# Designing a minibinder against a peptidase M24 domain

The target is a peptidase M24 domain-containing protein from Alphaproteobacteria, possibly one domain of a longer chain.

Target sequence: MSALEAETWELEKAAQAAAFAAVRPGVPCEEVDAAARDVLTAAGLGPDYTLPGLPHRTGHGIGLSIHEPAYLVRGDTTPLQPGMCFSNEPMIVHPERFGVRLEDHFHVTETGAAWFTEPQTALERPFA

Our starting point is a 63-residue minibinder: RPRPPIPKDSPSLTIIEWPSPDYFVERTAFRDADGERWLRIARYPRSAKSEDDALEIEDEELP

Structure prediction before any mutation:
């Protein structure tokens, strides 16, 4: 694993964790995306949608959707409510070099968020 | 051996690489519905817009 890969992996975990920590009832979906994106900006990536950085939405709603699914993306002002479920999958891209997307899923609780499964903590080693 | 579907809302980890100016590769680690670990290696043209545009997909069961 190169130094770039190791640094990007730590940022990926940090960005996903920041998005998770931002989840509470009433928070607009876009603020969850902003939390992940701010981690990258603080590390000197981006800003906004500039590469290297986070070029896509942080996640999307999963499960039942009656009309339009909510997205963890800038511009989606849908307030989070208990019972909503989302993917949390910020994608960090260094063009022509390396990209990573760690995807785990959570649901909104009365006070915050809970993971459906514990977030993955290590890169798999199919690359040796 | 049948190709396992990636469960729609399951955890995964994808590494993206650009080994060529003509295509990029996604390496996705995931678990199937039975809990078995897999590595999917998918090769895409640079113009790809969806998973349906893959040029080649290989799956390898991990220990």
């Amino acid at each position: 694993m190169s130094a770039l890969e190791a640094e990007t992996w730590e940022l990926e975990k940090a960005a996903q964790a920041a998005a998770f920590a931002a989840v509470r009832p009433g928070v607009p979906c876009e603020e969850v995306d902003a939390a992940a994106r701010d981690v990258l900006t603080a590390a000197g990536l981006g800003p906004d949608y500039t590469l290297p950085g986070l070029p896509h939405r942080t996640g999307h709603g999963i499960g039942l959707s009656i009309h339009e699914p909510a997205y963890l993306v800038r511009g989606d002002t849908t307030p989070l409510q208990p019972g909503m479920c989302f993917s949390n999958e910020p994608m960090i891209v260094h063009p022509e070099r390396f990209g990573v997307r760690l995807e785990d899923h959570f649901h909104v609780t009365e006070t915050g968020a809970a993971w459906f499964t514990e977030p993955q903590t290590a890169l798999e080693r199919p690359f040796a | 051996r049948p190709r396992p579907p990636i469960p729609k809302d399951s955890p995964s980890l994808t590494i993206i690489e650009w080994p060529s100016p003509d295509y990029f590769v996604e390496r996705t680690a995931f678990r199937d519905a039975d809990g078995e670990r897999w590595l999917r290696i998918a090769r895409y043209p640079r113009s790809a817009k969806s998973e349906d545009d893959a040029l080649e997909i290989e799956d390898e069961e991990l220990p």

The site centers on a target strand running through G99, R101 and E103, with helix residue W9 and several loops nearby. The binder's first strand pairs with it through backbone hydrogen bonds. All structures and binding outcomes here come from prediction, and none is measured.

Each design makes replacements in the current lead, initially the starting binder, and is compared with it.

## 1. K8→Q/S12→T

Predicted affinity is higher. Binder K8 had no lasting contact, whereas Q8 rests against target I62, taking over from binder D9, and hydrogen-bonds with G63 and H105. T12 keeps serine's backbone bonds and adds a hydrogen bond to target E103. Threonine also suits strands, so either replacement could be helping. Both carry forward.

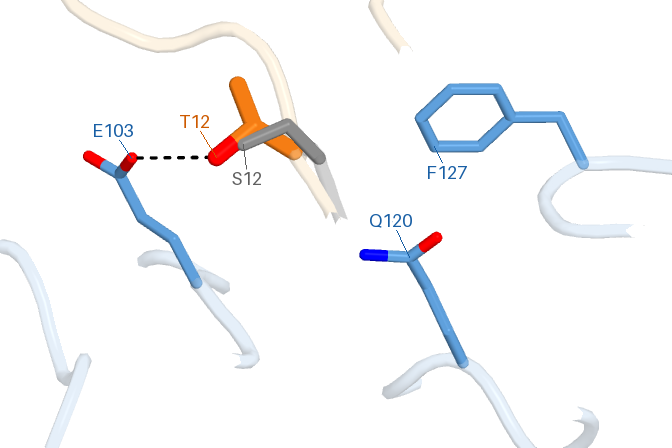
S12→T beside target E103, Q120 and F127, with the old side chain gray, the new one orange and target residues blue. The close-ups each come from a single predicted structure, whose polar contacts are dashed; a bond that most other predictions lack is treated as absent in the text.

## 2. D9→T/I16→N

Computed binding goes down. In the binder's loop, T9 keeps the backbone bond to target H105 and adds close contact with it. N16 preserves the strand pairing but no longer nestles against target G99. A polar amide beside the target's greasy M91 is a plausible cost.

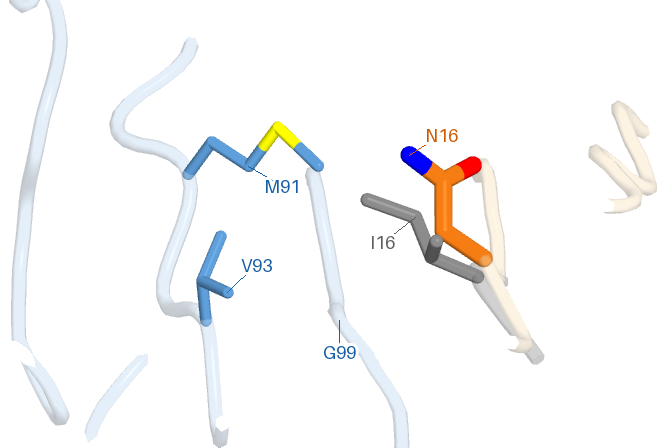
I16→N with target M91, V93 and G99.

## 3. S10→A/A29→K

Predicted binding is improved, and this becomes the current lead. Binder position 10 only grazes target E103 and H105, before and after. On the second strand, K29 trades alanine's contacts with target P126 and F127 for a hydrogen bond to the A128 backbone. Lysine's reach may be useful here, though its effect is not isolated.

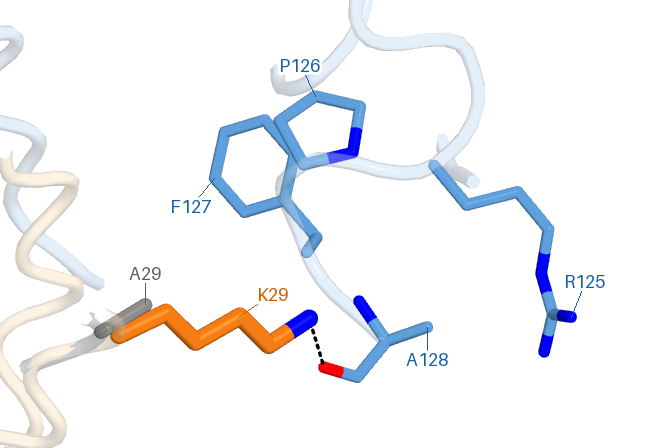
A29→K near target R125, P126, F127 and A128.

## 4. R27→P/R46→K

Predicted affinity is much lower. The contacts explain little: binder R27 loses only a glancing touch with target A128, and K46 keeps the salt bridge to target E96. Proline lacks a backbone NH and fits strands poorly, so it may disturb the binder's own sheet.

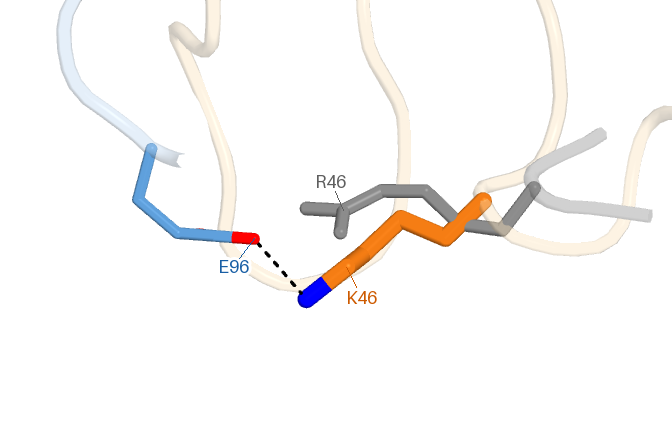
R46→K with target E96.

## 5. A10→V/R27→Q

The binder is less likely to bind, by the model. V10 still brushes target H105 but no longer E103, and Q27 loses the faint contact with target A128. Elsewhere, binder E17 comes near the like-charged target E5. None of these small shifts clearly accounts for the result.

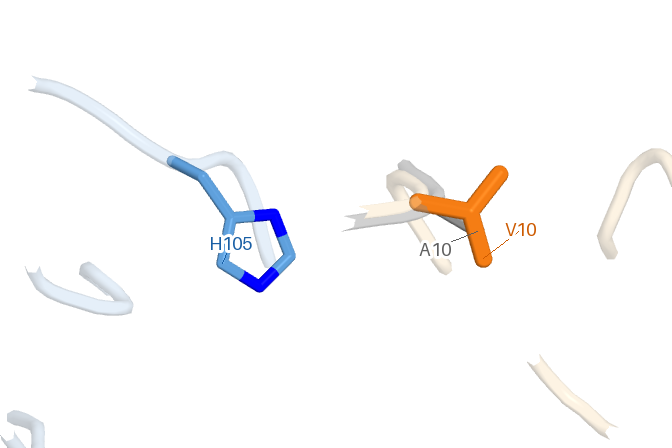
A10→V beside target H105.

## 6. D9→E/I15→V

Predicted binding is reduced. The longer binder E9 reaches target I62 and F116 while keeping its backbone bond to H105. On the first strand, I15 lay against target V100 and F127, but V15 meets F98 instead. Even one carbon less may leave this hydrophobic patch underfilled.

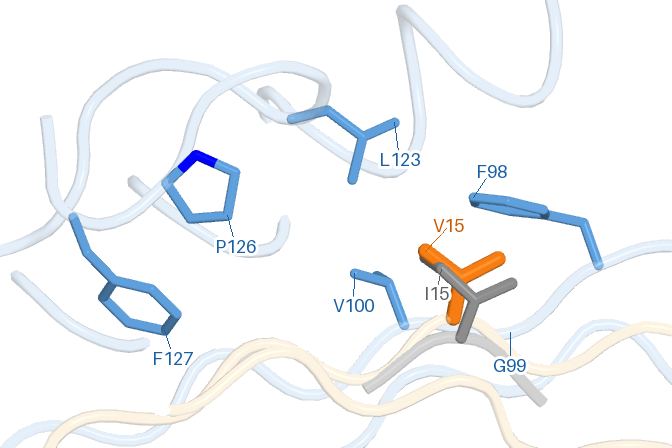
I15→V among target F98, G99, V100, L123, P126 and F127.

## 7. P11→G/R46→F

Computed binding drops. Binder P11 leaned on target Q120, while glycine only skims that area, and F46 gives up the salt bridge to target E96. Binder Q8 and T12 also lose contacts, suggesting that a flexible glycine loosens the loop leading into the strand.

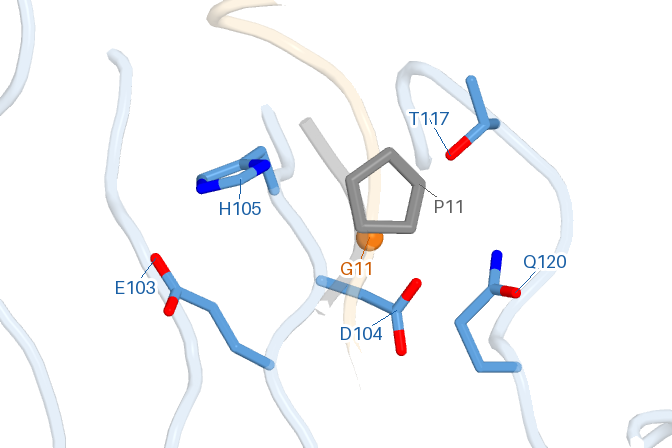
P11→G near target E103, D104, H105, T117 and Q120.

## 8. P11→L/I15→A

Predicted affinity is far lower. The model cannot place this binder reliably, so there are no new contacts to read. Leucine removes the rigid ring beside target Q120, and alanine removes most of the side chain that met target V100 and F127. Either could contribute.

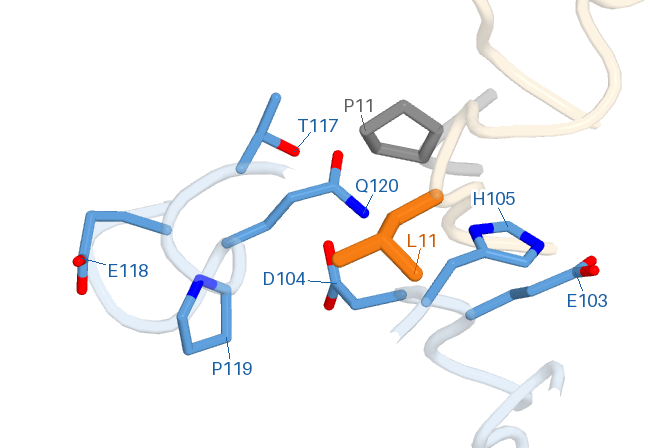
P11→L, laid onto the earlier design's pose, with target E103, D104, H105, T117, E118, P119 and Q120.

## 9. D9→T/E36→R

This design is more likely to bind, by the model, and becomes the current lead. Binder T9 retains the contacts with target H105 and adds F116, whose ring may suit threonine's methyl group better than a carboxylate. Position 36, on the third strand, stays clear of the target, though its charge reversal could matter indirectly. D9→T also appeared in design 2, which points toward I16→N as the liability there.

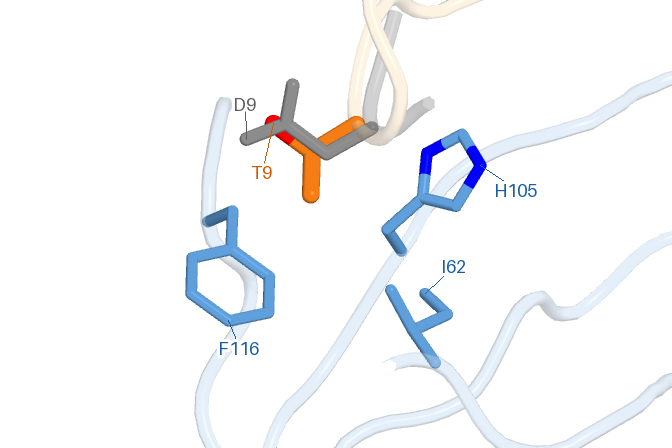
D9→T with target I62, H105 and F116.

## 10. Q8→G/T14→N

Predicted binding is sharply reduced. Binder G8 loses glutamine's hold on target I62 and G63 and hardly reaches H105. N14 stays paired with target R101 and even adds a hydrogen bond to it. The lost loop anchor and asparagine's weaker preference for strands are both possible causes.

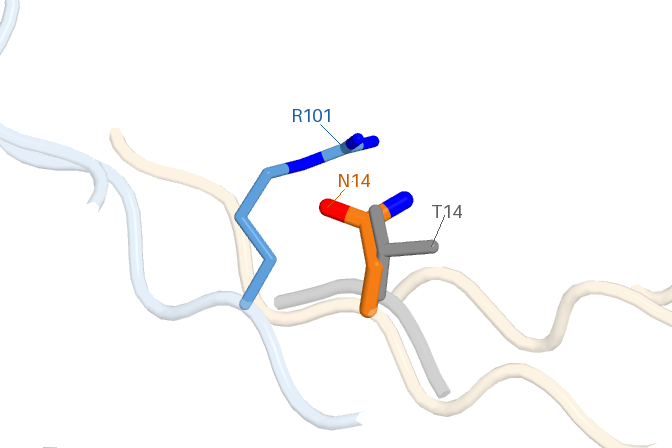
T14→N beside target R101.

## 11. L13→V/I16→N

Predicted affinity is lower. Binder L13 reached target W9, L102, L123 and P126, but the shorter valine misses both leucines, probably leaving space unfilled. N16 keeps its contacts with target M91 and G99 this time, although it again brings a polar group to a nonpolar spot.

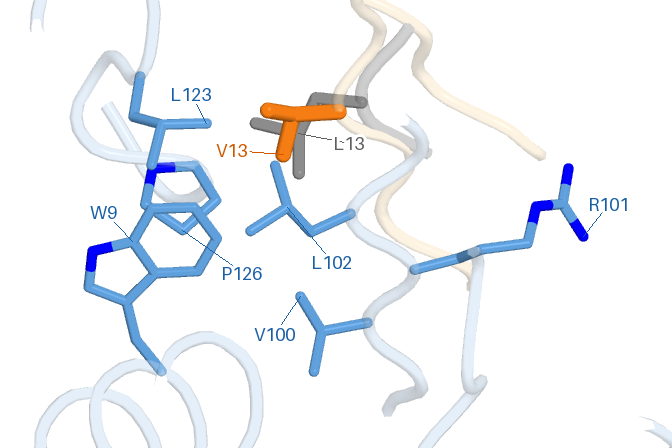
L13→V among target W9, V100, R101, L102, L123 and P126.

## 12. L13→Y/E26→R

Computed binding goes down steeply. Binder Y13 gains target F127 but loses L123, and binder I15 slips off target V100, as though the ring crowds the patch. Meanwhile, R26 turns a salt bridge with target R101 into a meeting of two positive charges.

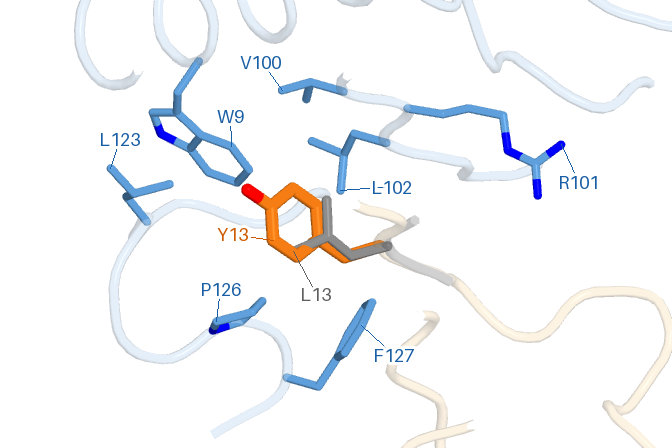
L13→Y among target W9, V100, R101, L102, L123, P126 and F127.

## 13. I15→N/R46→Q

The binder is much less likely to bind, by the model. Its I15 sat snugly against target V100, P126 and F127, whereas N15 makes only light contacts, as might be expected of a small amide on a greasy surface. Q46 also loses the salt bridge to target E96.

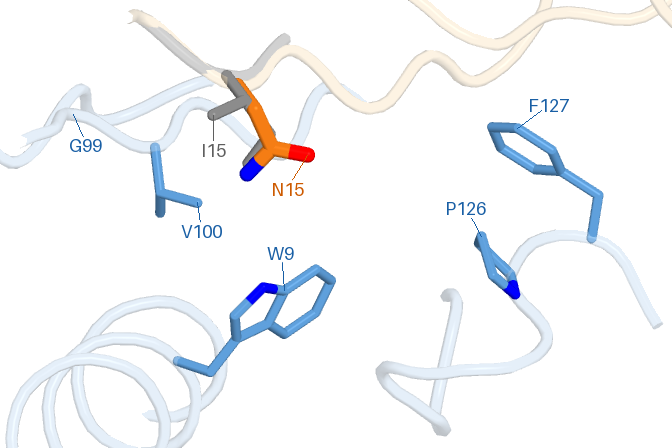
I15→N near target W9, G99, V100, P126 and F127.

## 14. E26→Q/R46→E

Predicted binding is essentially unchanged, and the current lead stays. Binder Q26 keeps a hydrogen bond to target R101 in place of the salt bridge, while E46 disengages from target E96. Neither bridge seems essential, which suggests that positions 11 and 15 drove the losses in designs 7 and 13.

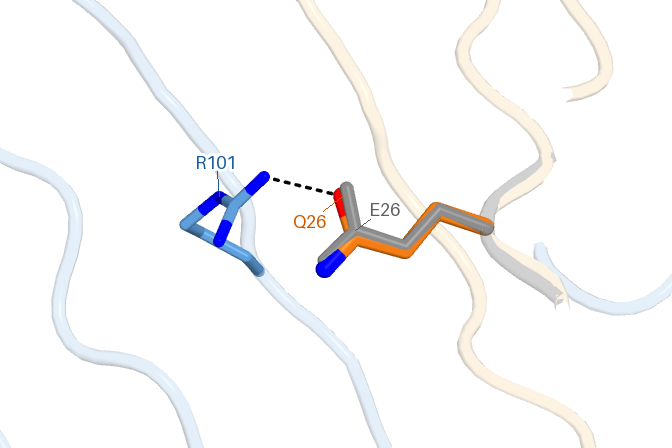
E26→Q with target R101.

## 15. P11→N/I16→H

Computed binding goes down. Binder N11 adds hydrogen bonds to target D104 and T117, but its neighbors Q8 and T9 lose contacts with target I62, H105 and F116. H16 keeps isoleucine's partners with a more polar side chain. The new bonds may not repay the loss of proline's rigidity or isoleucine's hydrophobicity.

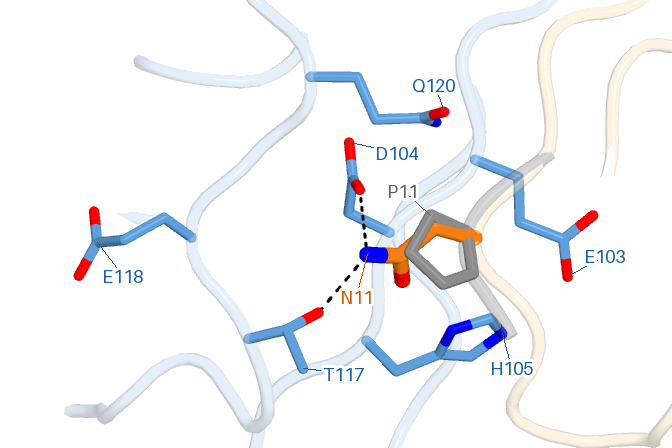
P11→N among target E103, D104, H105, T117, E118 and Q120.

## 16. I15→Q/E26→A

Predicted affinity falls a long way. Binder Q15 meets target L123 but abandons V100, P126 and F127, again suggesting that this patch prefers a hydrophobic partner. A26 loses the link to target R101 altogether, which may add to the cost.

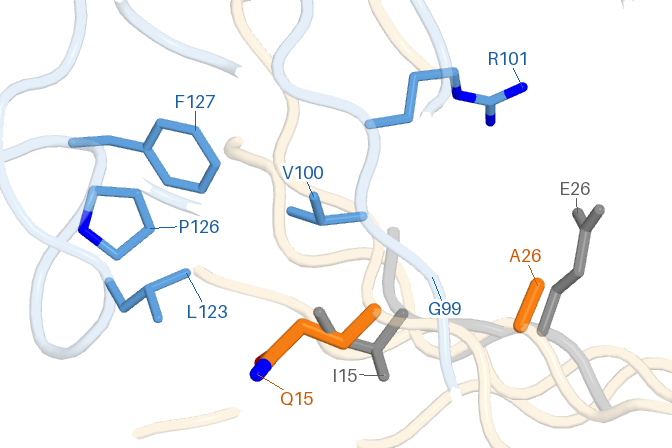
I15→Q/E26→A with target G99, V100, R101, L123, P126 and F127.

## 17. T12→G/T14→F

Predicted binding is greatly reduced. Binder G12 keeps its backbone pairing with target E103 but loses the additional bond there and the one to Q120. F14 contacts target R101 much as threonine did. Binder Q8 and T9 also lose their bonds to target H105, so glycine may be unsettling the start of the strand.

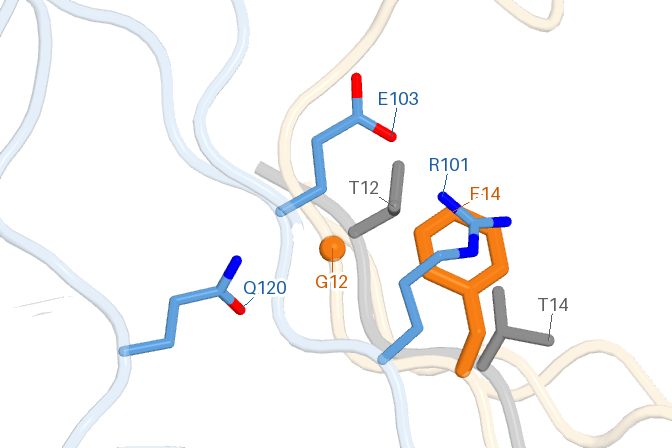
T12→G/T14→F with target R101, E103 and Q120.

## What this target wants

The best overall is design 9, carrying K8→Q/D9→T/S10→A/S12→T/A29→K/E36→R. Its predicted affinity is far higher than the starting binder's, and its interface is modelled with confidence.

Final sequence: RPRPPIPQTAPTLTIIEWPSPDYFVERTKFRDADGRRWLRIARYPRSAKSEDDALEIEDEELP

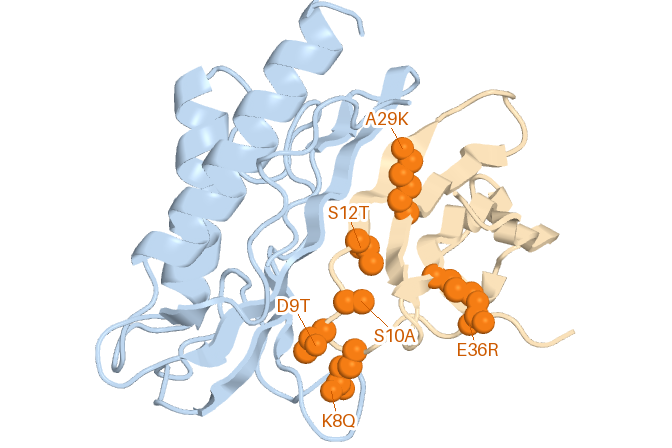
The final complex, with the target pale blue, the binder pale orange and side chains that differ from the start as orange spheres.

The predictions favor a firm binder strand paired with target E103, R101 and G99, using the strand-friendly T12, T14 and I16. Its hydrophobic side chains appear to carry the interface: L13 against target W9, L102 and L123, I15 against V100, P126 and F127, and I16 against M91. Binder W18, never replaced, covers target V93 and F98.

In the preceding binder loop, they favor glutamine at 8 for reaching target I62 and G63, threonine at 9 beside H105 and F116, and a rigid proline at 11. Lysine at 29 offers a bond to the target's A128 backbone. The salt bridges from binder 26 and 46 look negotiable, provided perhaps that 26 can still hydrogen-bond to target R101.

Since replacements came in pairs, individual effects remain inferences. Still, the predictions argue against smaller or more polar residues at binder 13, 15 and 16, glycine at 8, 11 or 12, proline in the second strand, and a positive charge facing target R101.